# Minibinder variants against Lachnospiraceae glucokinase

The target is glucokinase from Lachnospiraceae.

Target sequence: MFTHEMIKSFNQLEMDVYNYIISNEEKVVYMKVRELAEAVHVSTTTILRFCKKVGCEGYSEFRLKLKQEVSSKEKKKINMDLTAVKDFFERVQTQAFAENIQEAVKLLTKASSIIFVGVGNSSFIGKYGARYFNNVGWFSFAIDDPFTPVFRGKGERIATIALSVSGETEQTLMLAEKLKRRGSSLISITNKANCSLAKMSDCNINYYVSEYKYKQDEDYDLTSQMAVVFILELIGRELKGVHNDTDDLF

Starting binder: GSRALREIQRIQFAAYDEQQRFAPELDVAEARGETGEIKAEARRQIVIVNRTLAKVRAELAAETSPVLTQQFGYRLNWFESLREYYQKAAS

Predicted complex (target, then binder):
Amino acid sequence: MFTHEMIKSFNQLEMDVYNYIISNEEKVVYMKVRELAEAVHVSTTTILRFCKKVGCEGYSEFRLKLKQEVSSKEKKKINMDLTAVKDFFERVQTQAFAENIQEAVKLLTKASSIIFVGVGNSSFIGKYGARYFNNVGWFSFAIDDPFTPVFRGKGERIATIALSVSGETEQTLMLAEKLKRRGSSLISITNKANCSLAKMSDCNINYYVSEYKYKQDEDYDLTSQMAVVFILELIGRELKGVHNDTDDLF
Amino acid sequence: GSRALREIQRIQFAAYDEQQRFAPELDVAEARGETGEIKAEARRQIVIVNRTLAKVRAELAAETSPVLTQQFGYRLNWFESLREYYQKAAS
Repeated sequence: MFTHEMIKSFNQLEMDVYNYIISNEEKVVYMKVRELAEAVHVSTTTILRFCKKVGCEGYSEFRLKLKQEVSSKEKKKINMDLTAVKDFFERVQTQAFAENIQEAVKLLTKASSIIFVGVGNSSFIGKYGARYFNNVGWFSFAIDDPFTPVFRGKGERIATIALSVSGETEQTLMLAEKLKRRGSSLISITNKANCSLAKMSDCNINYYVSEYKYKQDEDYDLTSQMAVVFILELIGRELKGVHNDTDDLF
Repeated sequence: GSRALREIQRIQFAAYDEQQRFAPELDVAEARGETGEIKAEARRQIVIVNRTLAKVRAELAAETSPVLTQQFGYRLNWFESLREYYQKAAS
């Protein structure tokens, strides 16, 4: 509702009105013209001229348009947060997602140990996943050193769950590659299917939530990892069921 | 059964945590050329692992579920591999 050319044309009093409105939008939508004039220390005539300058016939029309913009911003903000969560849980209910989870479970049930790898926030999620899997009877641990001893019998498989939002995290790719060269199966959990980590994996689980990266800096990826935690808990519950073929209760 | 497997897994976690504490102490002792105490500790760990192996072997011999038999086999092999680690450290 305020164009760049319009703002450039404001005198000092109009700029004072503009600055107050922009800083107090939610308050101004309930203010009478006299209340706004008092808050900015200008005349009601100044407010009315301002409204006409921005293309409104008067204050009532201006306040209505401002109220519509404020409501649209709040509605948009709320919808963006809920949409990402709703989209993920809708995909979780699909047969394709269930089959994807069962592929991962099949690889994990053939492994004598389950190793988590990830960096930053993903490393802490990996530690959580390892504890969760241990609580349901599957030996698991998280590593950040590719030379950590892995105890096992001759010919036994190890499985690795590699966690990376982008699937392009160099340290995670290196750890996953080294574990794979040591004979590990590789399951990746990434935001997108089309990534380096997924291409090297025996199984990829992707969750396609809205990305939230601070500018172009991938080290500041604020993309929600709630989906990763849910996927790990879902896999863990499936793993518990393998031990209890006569008891399906959770 | 599955209760015995969960008990053996708890022992396995404790053994894993102990090995993670042991490894840097071995490195320090080797760097100092003073390995007597760490070798004695490795021998104590071998005794503990041997007790656990006996328990796992007893459970494996009694188990009839194919799923649990495989899991007890994984635990047996894990503890045998851990024993080899400590045997090398003690030598």

All structures and binding changes described here are computational predictions, not experimental observations.

## Helix 1 and position 74 on helix 3

Problem: Phe13, on the binder's first helix, rests against target Asn134. What does Phe13Ile do?

Solution: The modelled interface improves, and this mutant becomes the current lead. Ile13 keeps target Asn134 and also reaches Phe139, while binder Leu68 meets target Thr246. The compact, branched side chain probably fits this spot better than a broad ring.

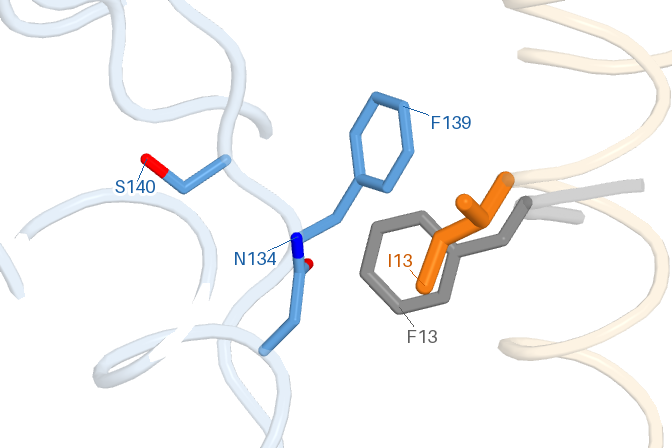
Phe13Ile near target Asn134, Phe139 and Ser140, with the old side chain gray, the new one orange and target residues blue. Throughout, dashed lines are the polar contacts of just the one model drawn; the text follows the consensus of the predictions, so the two can differ.

Problem: Binder Ile13 touches target Asn134 and Phe139, and Tyr74 on helix 3 lies against target Ala111, Ser112 and Glu156. How do Ile13Ala and Tyr74Asp fare together?

Solution: Predicted affinity decreases sharply. The binder shifts, Ala13 only grazes the former partners of isoleucine, and Asp74 keeps target Ser112 while forming a salt bridge with Arg157. Both swaps remove packing surface, a plausible cost, but this mutant cannot apportion it.

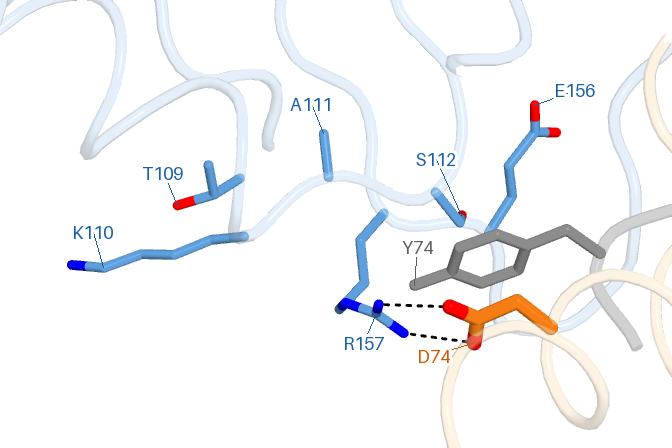
Tyr74Asp with target Ala111, Ser112, Glu156 and Arg157.

Problem: Gln9 on binder helix 1 contacts target Asn134 and Gly137 and hydrogen-bonds to the Asn134 backbone. What follows from Gln9Val?

Solution: The swap is disfavored by the calculation. Val9 still touches target Asn134, but its side chain cannot hydrogen-bond. In the shifted pose, binder Gln12 bonds to that asparagine instead, and binder Ile13 leaves target Asn134 and Phe139 for Arg131. In this setting, glutamine may help hold the helix in place.

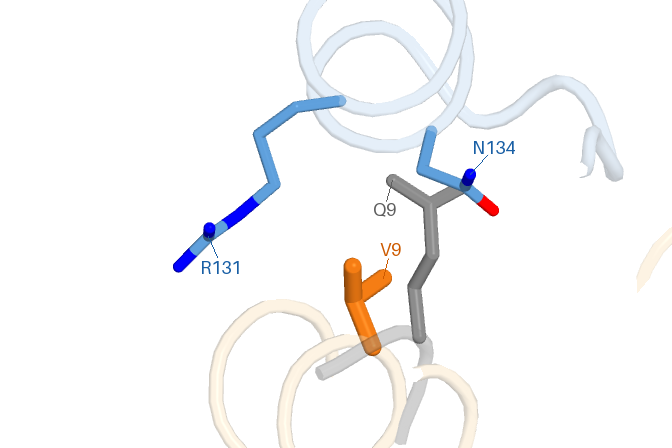
Gln9Val near target Arg131 and Asn134, with the old binder laid onto the new pose.

Problem: Binder Tyr74 spans target Ala111, Ser112 and Glu156. What happens with Tyr74Asp alone?

Solution: The modelled interface deteriorates greatly. Asp74 again touches target Ser112 and pairs with Arg157. The binder moves, and its Asn77 loses target Gly153 and Glu156, although its Gln20 and Gln71 gain hydrogen bonds. Here the salt bridge apparently fails to repay the lost ring and neighboring contacts.

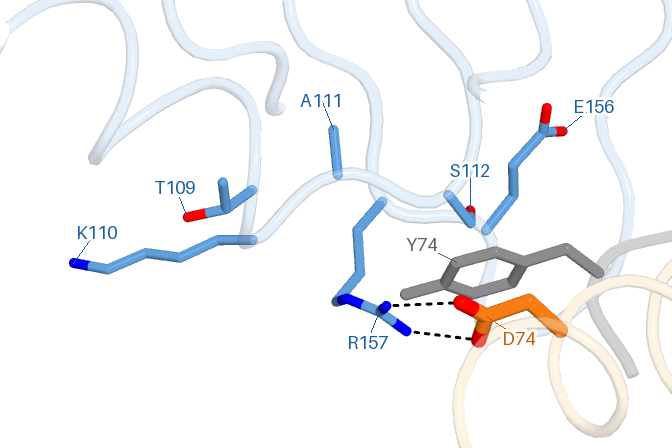
Tyr74Asp beside target Ala111, Ser112, Glu156 and Arg157.

Problem: Arg10 on binder helix 1 makes no lasting contact with the target. Does Arg10Leu matter?

Solution: It is predicted to be very damaging. Leu10 has no steady partner either, yet binder Gln9 and Asn77 lose their hydrogen bonds to target Asn134 and Glu156, and binder Gln71 leaves target His243. Contacts at position 10 do not explain this; an effect on the binder's own structure is possible.

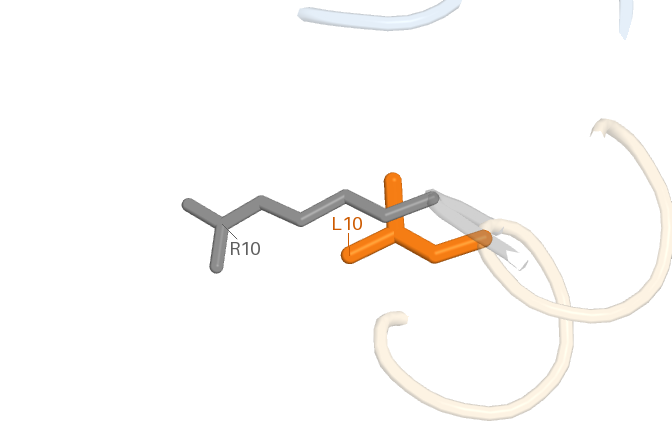
Arg10Leu, with no target residue close enough to be drawn.

## Helix 3 and the patch around target Phe151

Problem: The ring of binder Tyr74 sits against target Ala111, Ser112 and Glu156. How does Tyr74Lys compare?

Solution: Predicted affinity decreases steeply. Lys74 touches target Ser112 and hydrogen-bonds to the backbones of Thr109 and Ala111, but no longer contacts Glu156. A thin, flexible chain may be a poor substitute for the ring's flat surface, even with added bonds.

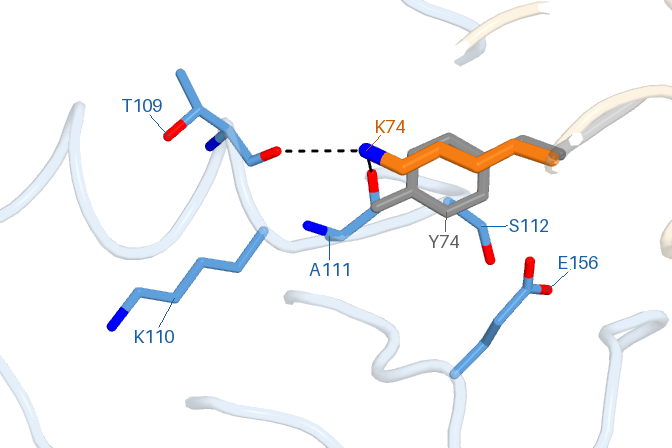
Tyr74Lys with target Thr109, Ala111, Ser112 and Glu156.

Problem: Binder Gln19 on helix 1 and Ser81 on helix 3 both touch target Phe151. What comes of Gln19Met with Ser81Thr?

Solution: The pair is computed to be strongly unfavorable. Thr81 stays against target Phe151, but Met19 has no stable contact. The pose changes, and binder Gln9 loses its bond to target Asn134 and its contact with Gly137. Either losing the amide at 19 or adding a branch at 81 could be responsible.

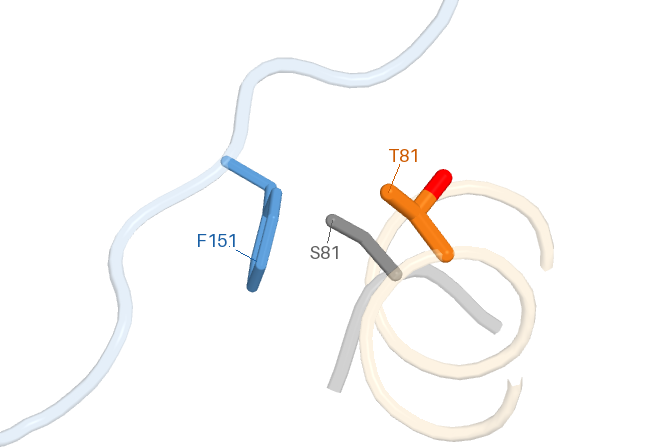
Ser81Thr beside target Phe151, with the old binder laid onto the new pose.

Problem: Leu82 on binder helix 3 also leans on target Phe151. What is the effect of Leu82Lys?

Solution: The modelled interface deteriorates. Lys82 still reaches the ring, and contacts appear elsewhere, including a hydrogen bond from binder Tyr16 to the backbone of target Ala142. A charged side chain probably suits this aromatic patch less well than a branched hydrocarbon does.

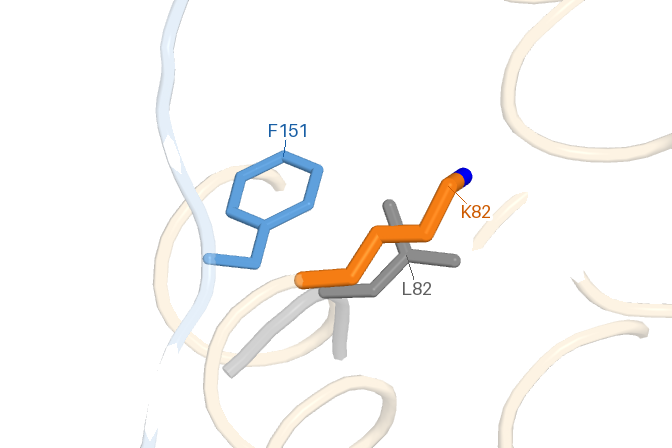
Leu82Lys next to target Phe151.

Problem: Binder Tyr74 contacts target Ala111, Ser112 and Glu156, and binder Arg75 hydrogen-bonds to the backbone of target Gly137. What do Tyr74Asn and Arg75Ile do together?

Solution: They are heavily disfavored by the calculation. No reliable binding arrangement emerges, so new contacts cannot be assigned. Removing both a ring and the adjacent hydrogen-bond donor may leave helix 3 poorly anchored, though neither swap can be singled out.

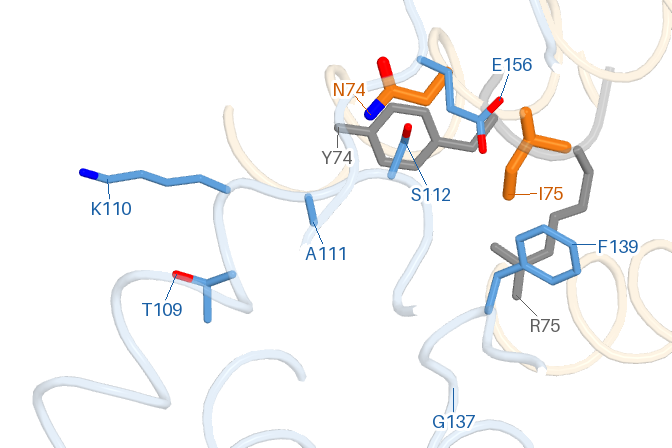
Tyr74Asn and Arg75Ile with target Ala111, Ser112, Gly137, Phe139 and Glu156.

Problem: With binder Tyr74 still against target Ala111, Ser112 and Glu156, what does Tyr74Arg bring?

Solution: Predicted affinity is about unchanged, and the current lead keeps tyrosine. Arg74 touches target Ser112 and bonds to the Thr109 and Ala111 backbones, just as lysine does, so these contacts do not explain the gap between them. Perhaps arginine's flat guanidinium group replaces some of the ring's surface.

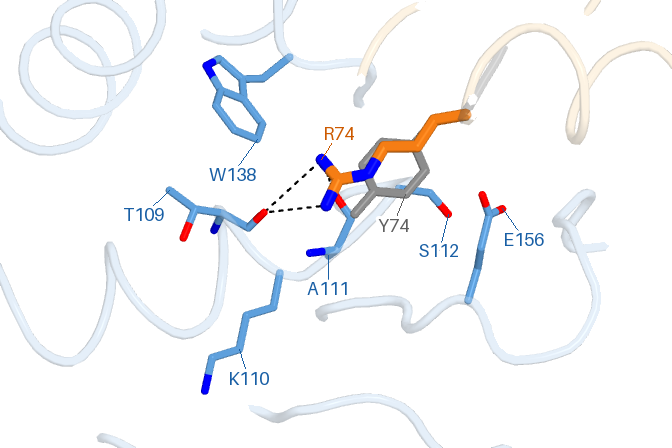
Tyr74Arg with target Thr109, Ala111, Ser112, Trp138 and Glu156.

Problem: Binder Pro24 on helix 1 and Gln45 on helix 2 have no persistent target partners. How does Pro24Arg with Gln45Glu fare?

Solution: The combination is predicted to be highly damaging. Neither new residue engages the target steadily, but the pose moves, and binder Gln9 trades its backbone partner, target Asn134, for Gly137 and Trp138. The cause is unclear; replacing a rigid proline or redistributing charge might alter the helical bundle.

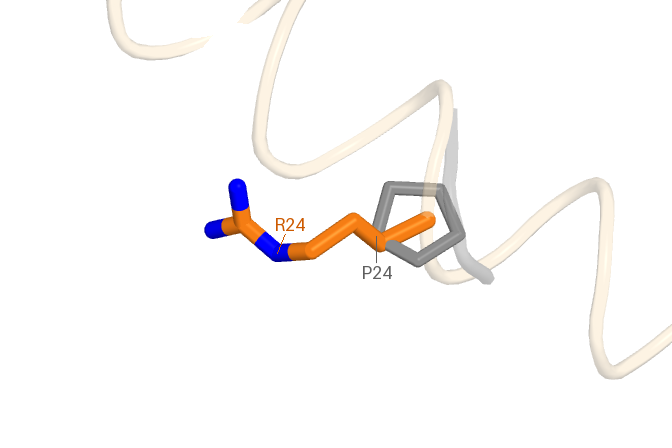
Pro24Arg, with the old binder laid onto the new pose and no target residue close enough to be drawn.

Problem: Binder Leu82 presses against target Phe151. What results from Leu82Ala?

Solution: Predicted affinity decreases markedly. Ala82 remains in contact with the ring, but a methyl group offers much less surface. Together with the lysine result, this suggests that position 82 needs both bulk and nonpolar character.

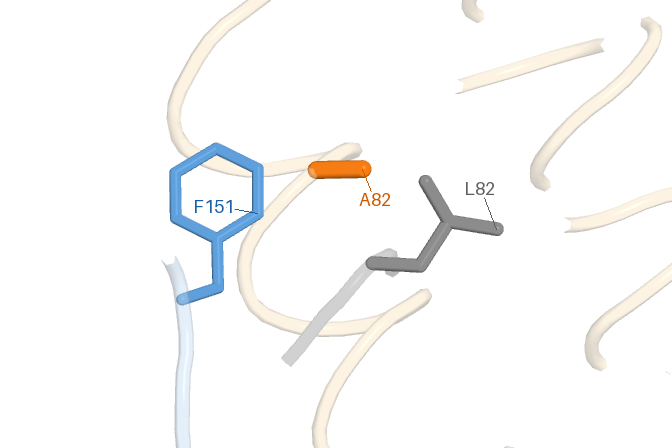
Leu82Ala next to target Phe151.

## Helices 1 and 3 and the binder's amino terminus

Problem: Binder Gln9 bonds to the backbone of target Asn134 and touches Gly137, while binder Tyr74 meets target Ala111, Ser112 and Glu156. What happens with Gln9Val and Tyr74Asp together?

Solution: Predicted affinity increases, although each swap alone is disfavored. This mutant, which retains Ile13, becomes the current lead. Val9 now nestles against target Asn134, Gly137 and Phe139, and Asp74 touches target Ser112 and forms the salt bridge with Arg157. The binder shifts, giving up some helix 3 contacts, while its Ser2 reaches target His243 and hydrogen-bonds to Asp245. The swaps probably permit a placement together that neither supports alone.

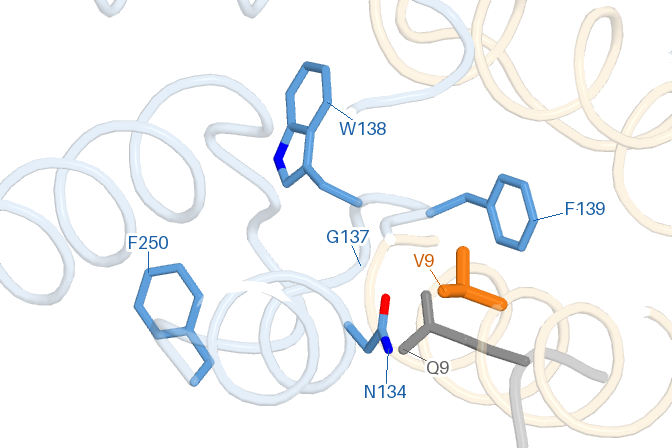
Gln9Val with target Asn134, Gly137, Trp138, Phe139 and Phe250.

Problem: Gly1, at the binder's tip, brushes target Asp245 and Asp247, and binder Gln19 touches target Phe151. What do Gly1Ser and Gln19His change?

Solution: The pair is computed to be roughly neutral and is not carried forward. Ser1 has no steady partner, while His19 keeps target Phe151. Histidine's ring can plausibly supply the surface that glutamine offers there.

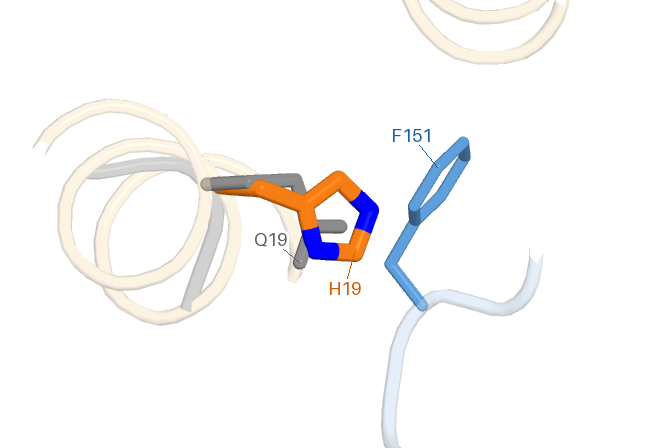
Gln19His beside target Phe151.

Problem: Gln71 on binder helix 3 lies against target Trp138. How does Gln71Arg compare?

Solution: The modelled interface is about as good as before, so the current lead stands. Arg71 keeps target Trp138 and adds His243, but approaches the positive charge of target Arg157, and binder Ser2 loses a hydrogen bond to target Asp245. These gains and costs may cancel.

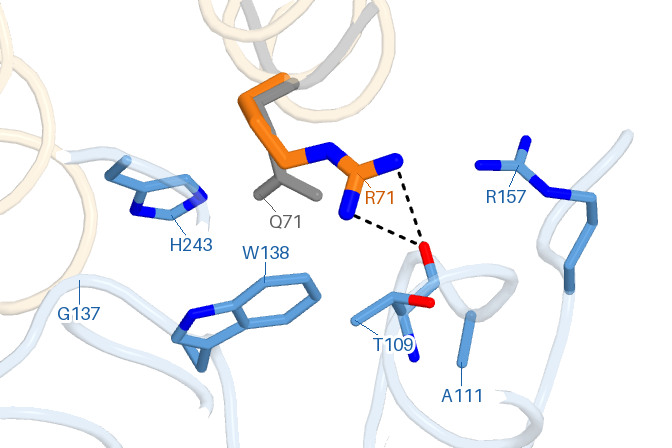
Gln71Arg with target Trp138, Arg157 and His243.

Problem: On binder helix 1, Arg6 contacts target Asn135, Val136 and Gly137, forming a salt bridge with Asp248 while near the like-charged Lys240. Binder Gln20 only skims target Thr148 through Phe151. What follows from Arg6Leu with Gln20Ser?

Solution: The swaps are predicted to be tolerated, with no clear gain, and are not kept. Leu6 touches only target Asn135, and Ser20 has no lasting contact. Relief from charge repulsion may offset the lost salt bridge, though the swaps are not tested separately.

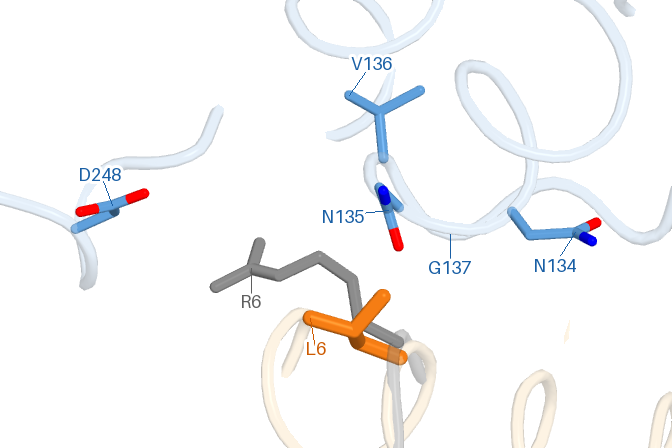
Arg6Leu with target Asn135, Val136, Gly137 and Asp248.

## The whole interface

The best design overall carries Gln9Val, Phe13Ile and Tyr74Asp. It is strongly favored over the start by the calculation, and its interface is predicted with confidence.

Final binder: GSRALREIVRIQIAAYDEQQRFAPELDVAEARGETGEIKAEARRQIVIVNRTLAKVRAELAAETSPVLTQQFGDRLNWFESLREYYQKAAS

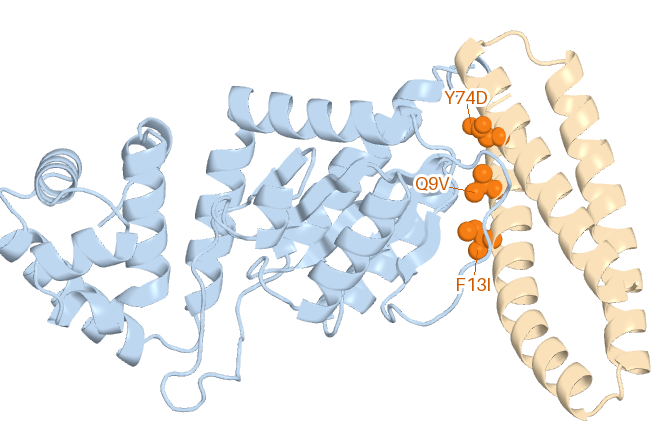
The whole final complex, with the target pale blue, the binder pale orange and side chains that differ from the start as orange spheres.

The predictions favor a binder that covers target Phe139 and Phe151 with largely nonpolar surface. Binder Val9, Gln12, Ile13 and Tyr16 gather around the first ring, binder Gln19, Leu82 and Tyr85 around the second, and binder Trp78 bridges them. Isoleucine is preferred to phenylalanine at 13, and leucine to lysine or alanine at 82. The roles of binder Gln12, Tyr16, Trp78 and Tyr85 rest on modelled contacts alone.

Binder positions 9 and 74 are best chosen together. With Gln9, the predictions favor tyrosine or arginine at 74; better still is Val9 with Asp74, which pairs with target Arg157. Further polar links join binder Ser2 to target Asp245 and Asp248, binder Arg75 to the backbone of target Ser112, and binder Glu84 to target Lys154. Binder positions 1, 6, 19, 20 and 71 tolerate some variation.

The predictions argue against a small or charged residue at 82, lysine at 74, and either Val9 or Asp74 without the other. They also disfavor the pairs Met19 with Thr81 and Asn74 with Ile75. Even residues without target contacts call for care, since Arg10Leu and the pairing of Pro24Arg with Gln45Glu both carry large computed penalties.